The target is a type II toxin-antitoxin mRNA interferase toxin of the RelE/StbE family, from Furfurilactobacillus.

Target sequence: MRIRMIEFVQTTPPFRRNLKRLARKHYPVKRVSQVVDLIVADDIETLKRQYLYHTLRGDLAGVFDVHLSQNWLLLFTISEDGKTLFLINTGDHSINW

Starting 86-residue minibinder: MEKDLEELSPEELEELAEKLTEAIKEAAKKNGYVPKNDEEIFYALILIILDGDDPYDENIEYSDEIFQFFLYIYFNFRAYRRRRRR

Modelled complex:
Amino acid sequence: MRIRMIEFVQTTPPFRRNLKRLARKHYPVKRVSQVVDLIVADDIETLKRQYLYHTLRGDLAGVFDVHLSQNWLLLFTISEDGKTLFLINTGDHSINW
Amino acid sequence: MEKDLEELSPEELEELAEKLTEAIKEAAKKNGYVPKNDEEIFYALILIILDGDDPYDENIEYSDEIFQFFLYIYFNFRAYRRRRRR
């Protein structure tokens, strides 16, 4: 928390596929870039205040959730060494992760 | 062929980011749009990918390797710039 650690950002096939689908539906996908910037900046206060940032529980422990809007989630993880951000998925609650 | 994108040096990443940005701006201008900031570049990048996708089969991933590459360059150059500002 005290040290900025993200050096790499990786995307995944589900994230890329759903990002394209959201863009086709005219979602404001520029917001993904804004939120990723906040994640890389480790701006937890803004993420919590504006995007309902929280960690998931149970089988998905270690996965983080932000709400880009009321029914638009971004799921991500951070590697054990804290250097790599993985964008896991995005979309409505039906992404079932 | 098996080159890992994480093997890009900072200098290679910066060069690719500059080339990508200029290519996106050129394509956007031809369609009457001038990106004014990085977030507009991000949007234009996605539109370029959508225009190149196969309209007959949304599961064809011919553009996915290109999309992955563009997103990697976009996000990782922004992350690199942030670290360098210090």

All structures and changes in binding here are computed, and none is confirmed by measurement.

The first step is I46V+Q68T+Y72W. Binder I46, in helix 2, rests against target L19 and V29, while Q68 and Y72, in helix 3, meet target R16 and Q10. The prediction is a large loss in affinity. No reliable complex emerges, leaving the cause open, and the starting design stays.

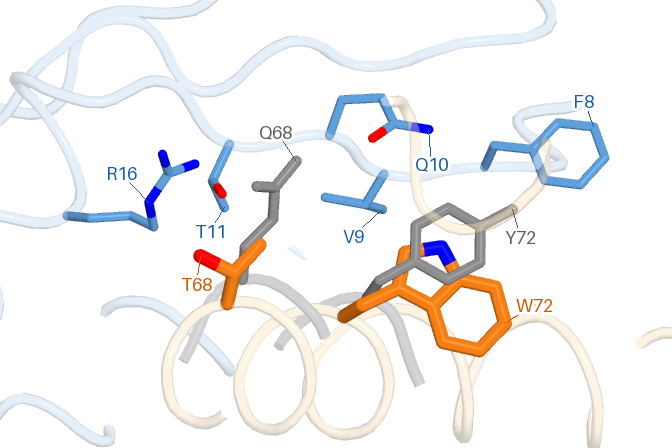
Y72W and Q68T near target Q10 and R16, with old side chains gray, new ones orange and target residues blue. Throughout, dashed lines are the polar contacts of just the one model drawn; the text counts only contacts that most of the models share.

Next is F42Y+L50V+F67P+Y74R. Binder F42 covers target V29, K30, V32 and S33; L50 and F67 flank target K20; Y74 hydrogen-bonds to target S33. These substitutions are predicted to weaken binding greatly. The placement is uncertain, but proline plausibly disrupts helix 3.

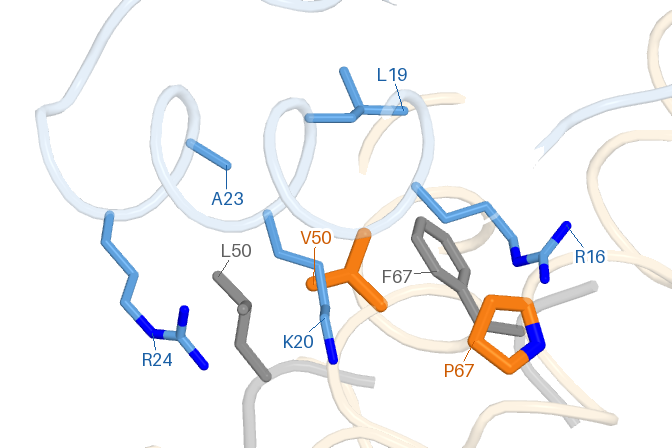
L50V and F67P, overlaid on the earlier pose, with target R16, L19, K20, A23 and R24.

In E40A+D64E+F75I, binder E40 grazes target K30, D64 pairs with target R16, and F75 sits among target V9, T11, V36 and L87. The variant is thought to be much less able to bind. Its position is unresolved; isoleucine may underfill the ring's largely hydrophobic site.

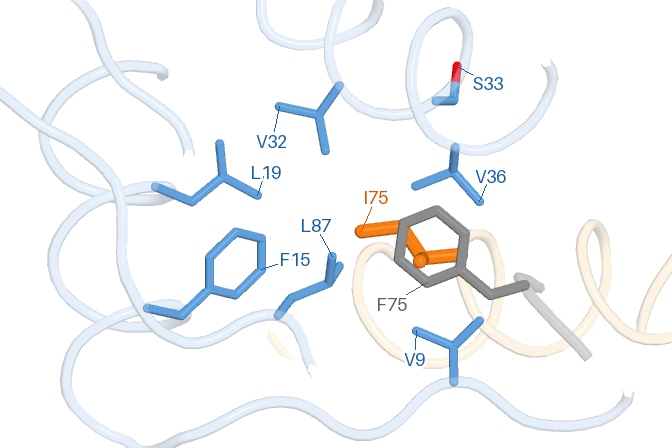
F75I with target V9, V36 and L87.

E6W+E39D+L71R+R83H replaces binder residues touching target F8 and Q10 (E6), K30 and Q34 (E39), T11 and R16 (L71), and E7 (R83). In the model, it severely impairs binding. No dependable arrangement results, though a charge beside target R16 may be a poor substitute for leucine packing.

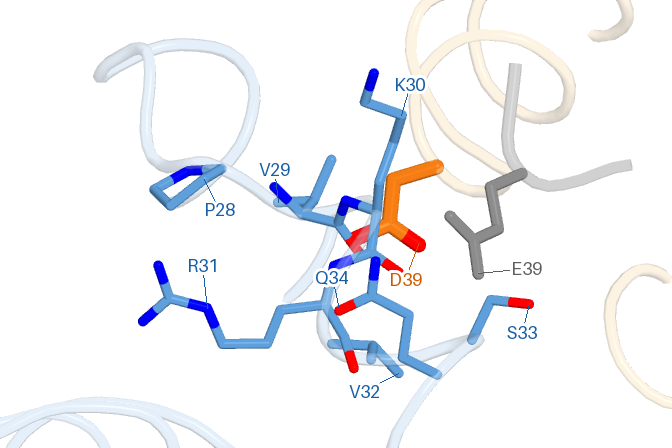
E39D, overlaid on the earlier pose, with target K30, S33 and Q34.

The next step is E39H+L47Q+Q68T+R82W. Binder E39 hydrogen-bonds to target Q34 but lies near the like-charged target D37. L47 has no lasting contact, Q68 leans on target R16, and R82 on target V40 and A41. The prediction is a gain in affinity, making this the best design so far.

H39 now hydrogen-bonds to target S33 and T68 to target R16, while W82 covers V40 and A41 and Q47 brushes target A23. Binder R83 gains target M5, and Y43 loses target K30. Relieved repulsion and a ring over a nonpolar patch could both help, though neither is isolated.

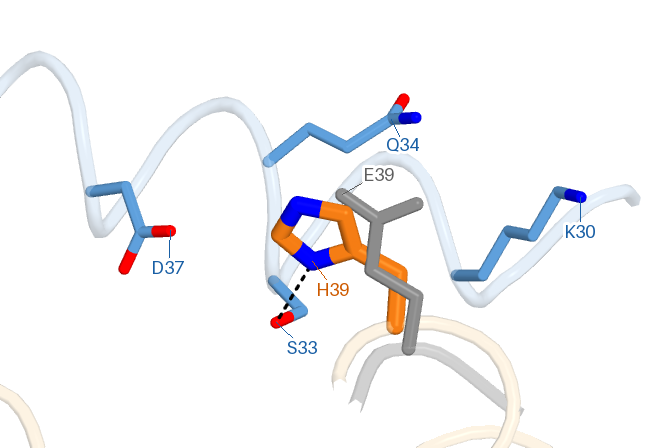
E39H with target K30, S33, Q34 and D37.

On that background comes I46V+I60D+R86Q. Binder I46 contacts target L19 and V29; in loops, I60 skims target K20, and R86 target I3 and M5. The substitutions are predicted to strengthen binding and are carried forward, with those of the previous step, as the best design so far.

V46 keeps only V29, while binder F42 picks up L19. Q86 settles against M5, and D60 has no stable partner. Repacking may contribute, as may a more negative binder facing a basic target helix.

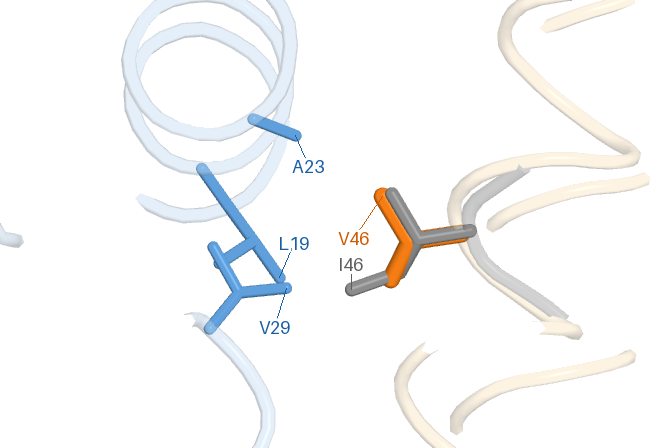
I46V with target L19, A23 and V29.

E6N+F42Y+F75L+R78K alters binder E6 by target Q10, both rings flanking target V32 and V36, and R78's salt bridge to target D37. The variant is thought to bind far less well. Without a trustworthy complex, the inference is only that these sites are sensitive to even conservative changes.

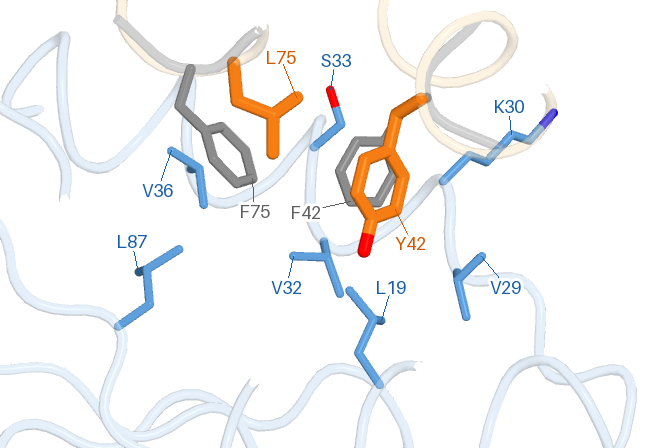
F42Y and F75L, overlaid on the earlier pose, with target L19, V29, V32, V36 and L87.

In E40Q+Q47N+L71E+Y72E, binder L71 lies against target T11 and R16, while the other three have only glancing contacts. Modeled binding is severely impaired, with no settled placement. Either charge at 71 now accompanies a loss, suggesting a need for nonpolar packing.

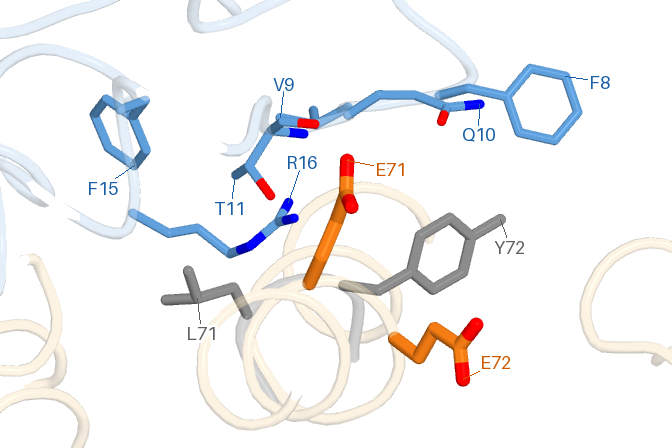
L71E and Y72E, overlaid on the earlier pose, with target Q10, T11 and R16.

E2I+E58G+Y72W changes two binder loop residues without lasting contacts, plus Y72, which skims target F8 and V9. Predicted affinity is essentially unchanged, and the variant is not kept. W72 lies against target F8 and Q10, and binder D60 pairs with target K20, without evident benefit. Each substitution from the first step has now been tolerated elsewhere, so that loss may depend on combination or background.

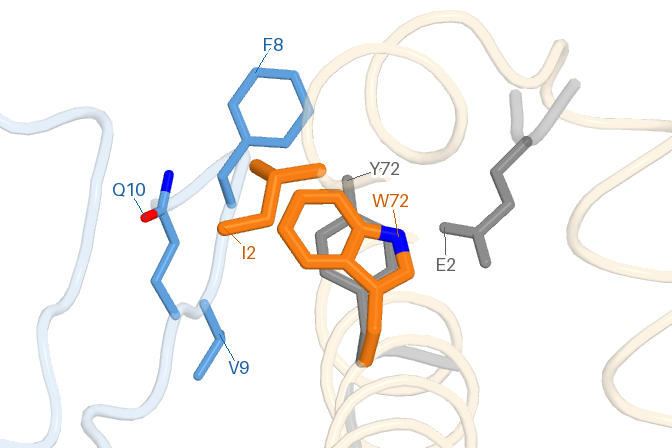
Y72W and E2I with target F8, V9 and Q10.

Next is E6Q+P10D+Q47K+Y72F. Binder E6 touches target F8 and hydrogen-bonds to target Q10; P10, in helix 1, has no steady partner; Q47 and Y72 graze the target. The substitutions leave predicted binding about as it is and are not retained. Q6 keeps F8 without the hydrogen bond, and V46 slips off target V29, so both contacts seem dispensable here.

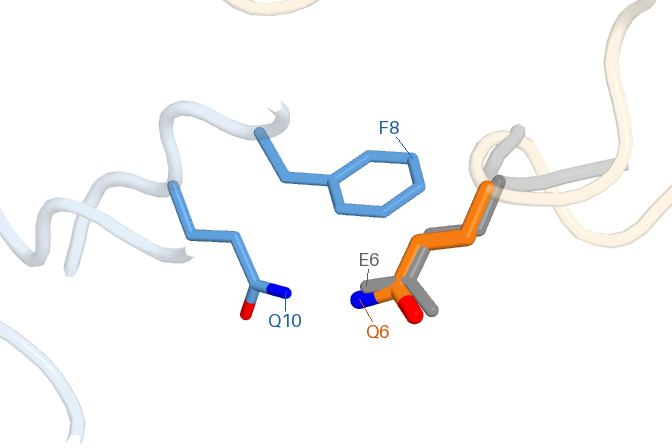
E6Q with target F8 and Q10.

H39N+L50E+Y74T+N76L replaces binder H39 and Y74, both hydrogen-bonded to target S33, L50 against target K20, A23 and R24, and N76, bonded to target V9's backbone. The variant is expected to be much less able to bind. Its contacts are unresolved, but leucine cannot supply asparagine's hydrogen bond, and glutamate may poorly replace leucine's packing.

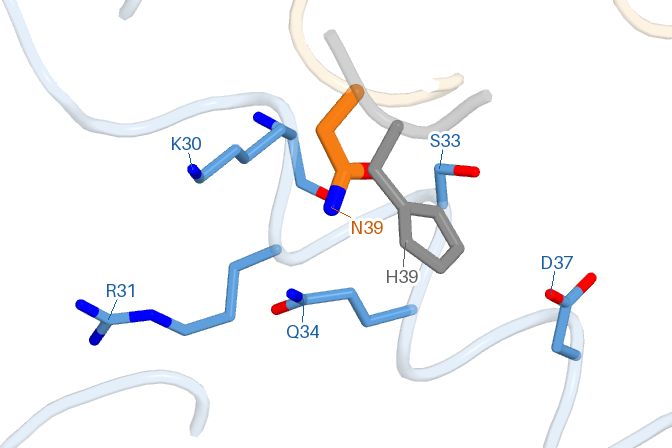
H39N, overlaid on the earlier pose, with target K30, S33 and Q34.

In E6M+V46H+F67E+Y72F, binder E6 and Y72 border target F8, V46 meets target V29, and F67 spans target R16, L19 and K20. Modeled binding suffers badly, with no credible complex. Glutamate may match the nearby charges yet fail to replace a ring against L19 and the basic residues' nonpolar stems.

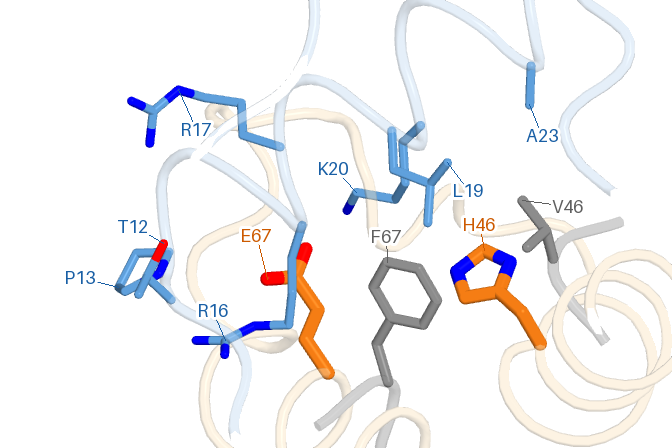
F67E and V46H, overlaid on the earlier pose, with target R16, L19 and K20.

E6M+F42W+I49V+Y72Q involves binder F42, against target L19, V29, V32 and S33, I49, brushing target K20, and again E6 and Y72 by target F8. The prediction is a large loss in affinity. W42 and Q72 add hydrogen bonds to the backbones of target V29 and T11, but M6 loses target Q10 and V46 loses V29. Tryptophan may fit poorly, although the contacts do not explain so large a drop.

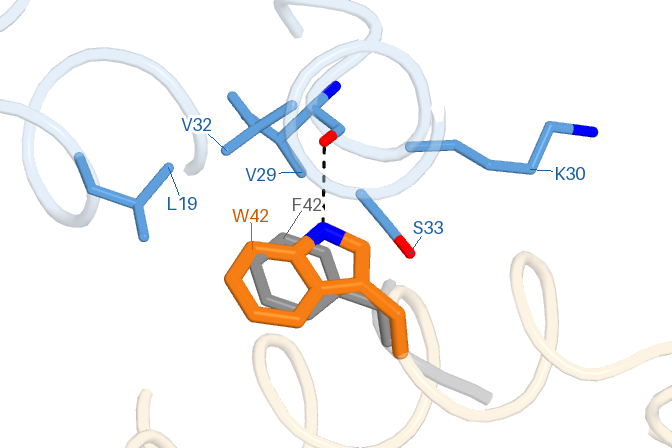
F42W with target L19, V29, K30, V32 and S33.

In E6R+D53N+R78Y, binder E6 bonds to target Q10, loop residue D53 pairs with target K20 and R24, and R78 with target D37. The substitutions are predicted to weaken binding sharply. None of the new residues holds a contact. Binder I49 and P55 gain contacts near K20, apparently too little to offset the missing salt bridges.

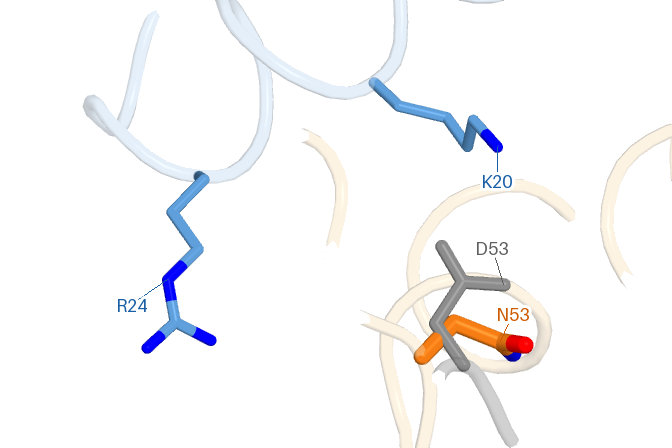
D53N with target K20 and R24.

D53Q+L71K+R78I changes those same salt-bridging binder residues and L71 beside target R16. The variant is thought to bind far more poorly. No reliable placement is found; neutralizing both charged partners while adding lysine beside arginine is a plausible cause.

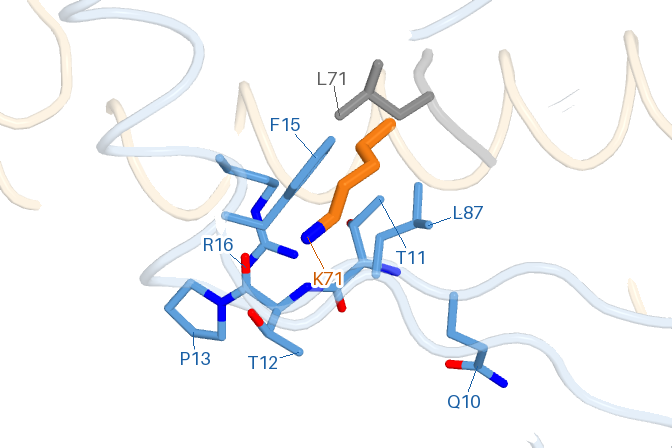
L71K, overlaid on the earlier pose, with target T11, F15 and R16.

Q47E+T68I+R78E+A79K replaces binder Q47 near target A23, T68 bonded to target R16, R78 paired with target D37, and A79, lightly touching target I6, V9 and V40. Modeled binding is strongly impaired and the arrangement uncertain. E78 could repel D37, and lysine may crowd alanine's nonpolar niche.

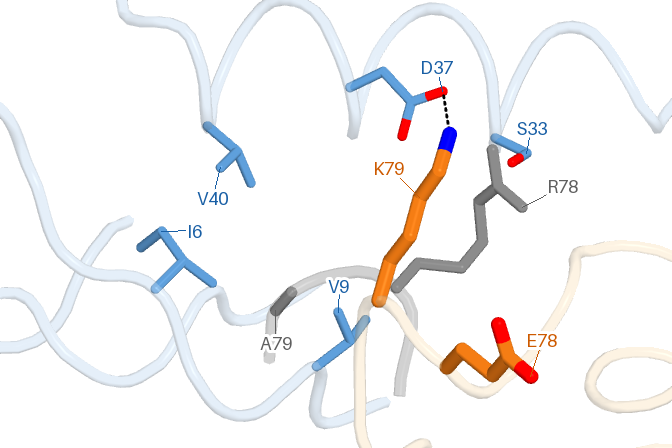
A79K and R78E with target I6, V9, D37 and V40.

In E6L+F42L+Y74R+A79S, binder E6 meets target F8, F42 and Y74 share target S33, and A79 borders target V40. The prediction is a steep fall in affinity, without a dependable complex. Smaller, larger and more polar residues at 42 have all accompanied losses, suggesting a close fit for phenylalanine.

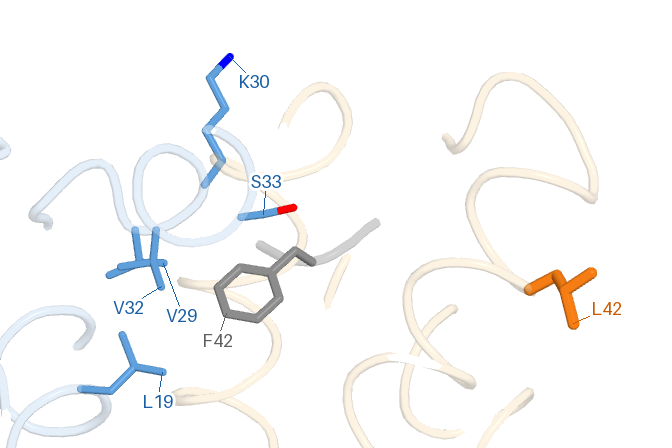
F42L, overlaid on the earlier pose, with target L19, V29, V32 and S33.

Next is D64E+F67Y+N76R+W82L. Binder D64 and F67 engage target R16, N76 bonds to target V9's backbone, and W82 covers target V40 and A41. The substitutions are predicted to weaken binding. E64 keeps the salt bridge, and Y67 bonds to R16's backbone but leaves target L19. R76 moves to target F8, and L82 trades A41 for target D37. Lost backbone bonds, including binder R83's to target E7, may explain the decline.

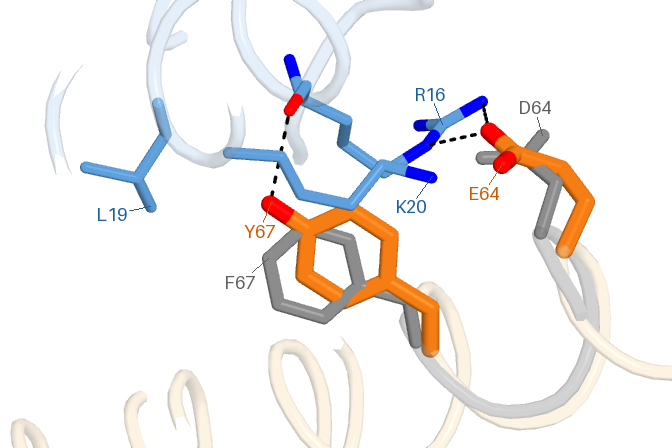
F67Y and D64E with target R16, L19 and K20.

E6Q+N76D+A79E alters binder E6, N76 and A79, all along the target strand containing V9. The variant is expected to be far less able to bind, and its placement is unresolved. E6Q was tolerated before, which points toward the new acids: aspartate lacks asparagine's hydrogen-bond donor, and glutamate faces nonpolar neighbors.

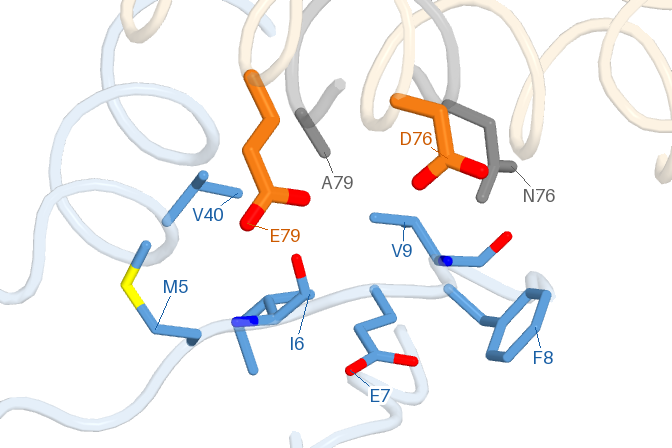
N76D and A79E, overlaid on the earlier pose, with target I6, V9 and V40.

The best design overall is E39H+I46V+L47Q+I60D+Q68T+R82W+R86Q, predicted to bind better than the start through a confidently modeled interface.

Final sequence: MEKDLEELSPEELEELAEKLTEAIKEAAKKNGYVPKNDHEIFYALVQIILDGDDPYDENDEYSDEIFTFFLYIYFNFRAYRWRRRQ

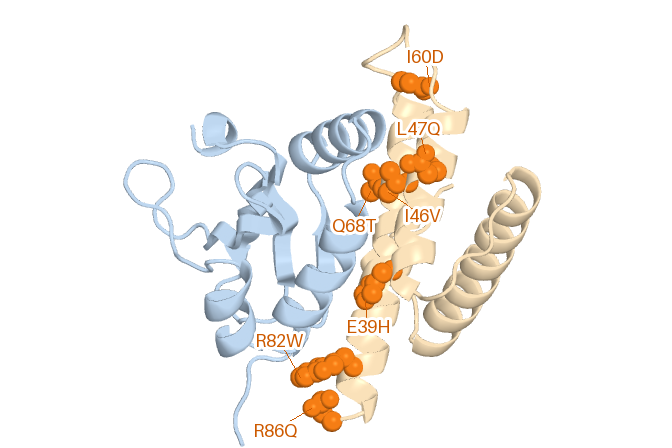
The final complex, with the target pale blue, the binder pale orange and substituted side chains as orange spheres.

The predictions favor a nonpolar center on binder helices 2 and 3: phenylalanine at 42, 67 and 75 and leucine at 50 and 71, covering the target surface around V9, L19, A23, V29 and V36. Around it they favor acids at binder 53 and 64 for target K20, R24 and R16, and arginine at 78 for target D37. Binder H39 and Y74 hydrogen-bond to target S33, T68 to R16, and N76 and R83 to the backbone around V9 and E7, while W82 covers target V40 and A41.

Binder positions 6, 47 and 72 tolerate some variety. The predictions disfavor charges at 50, 67, 71 and 79, resizing the central rings, proline in helix 3, and removing the salt bridges or backbone bonds. Because substitutions always came in groups, each single-position preference remains an inference.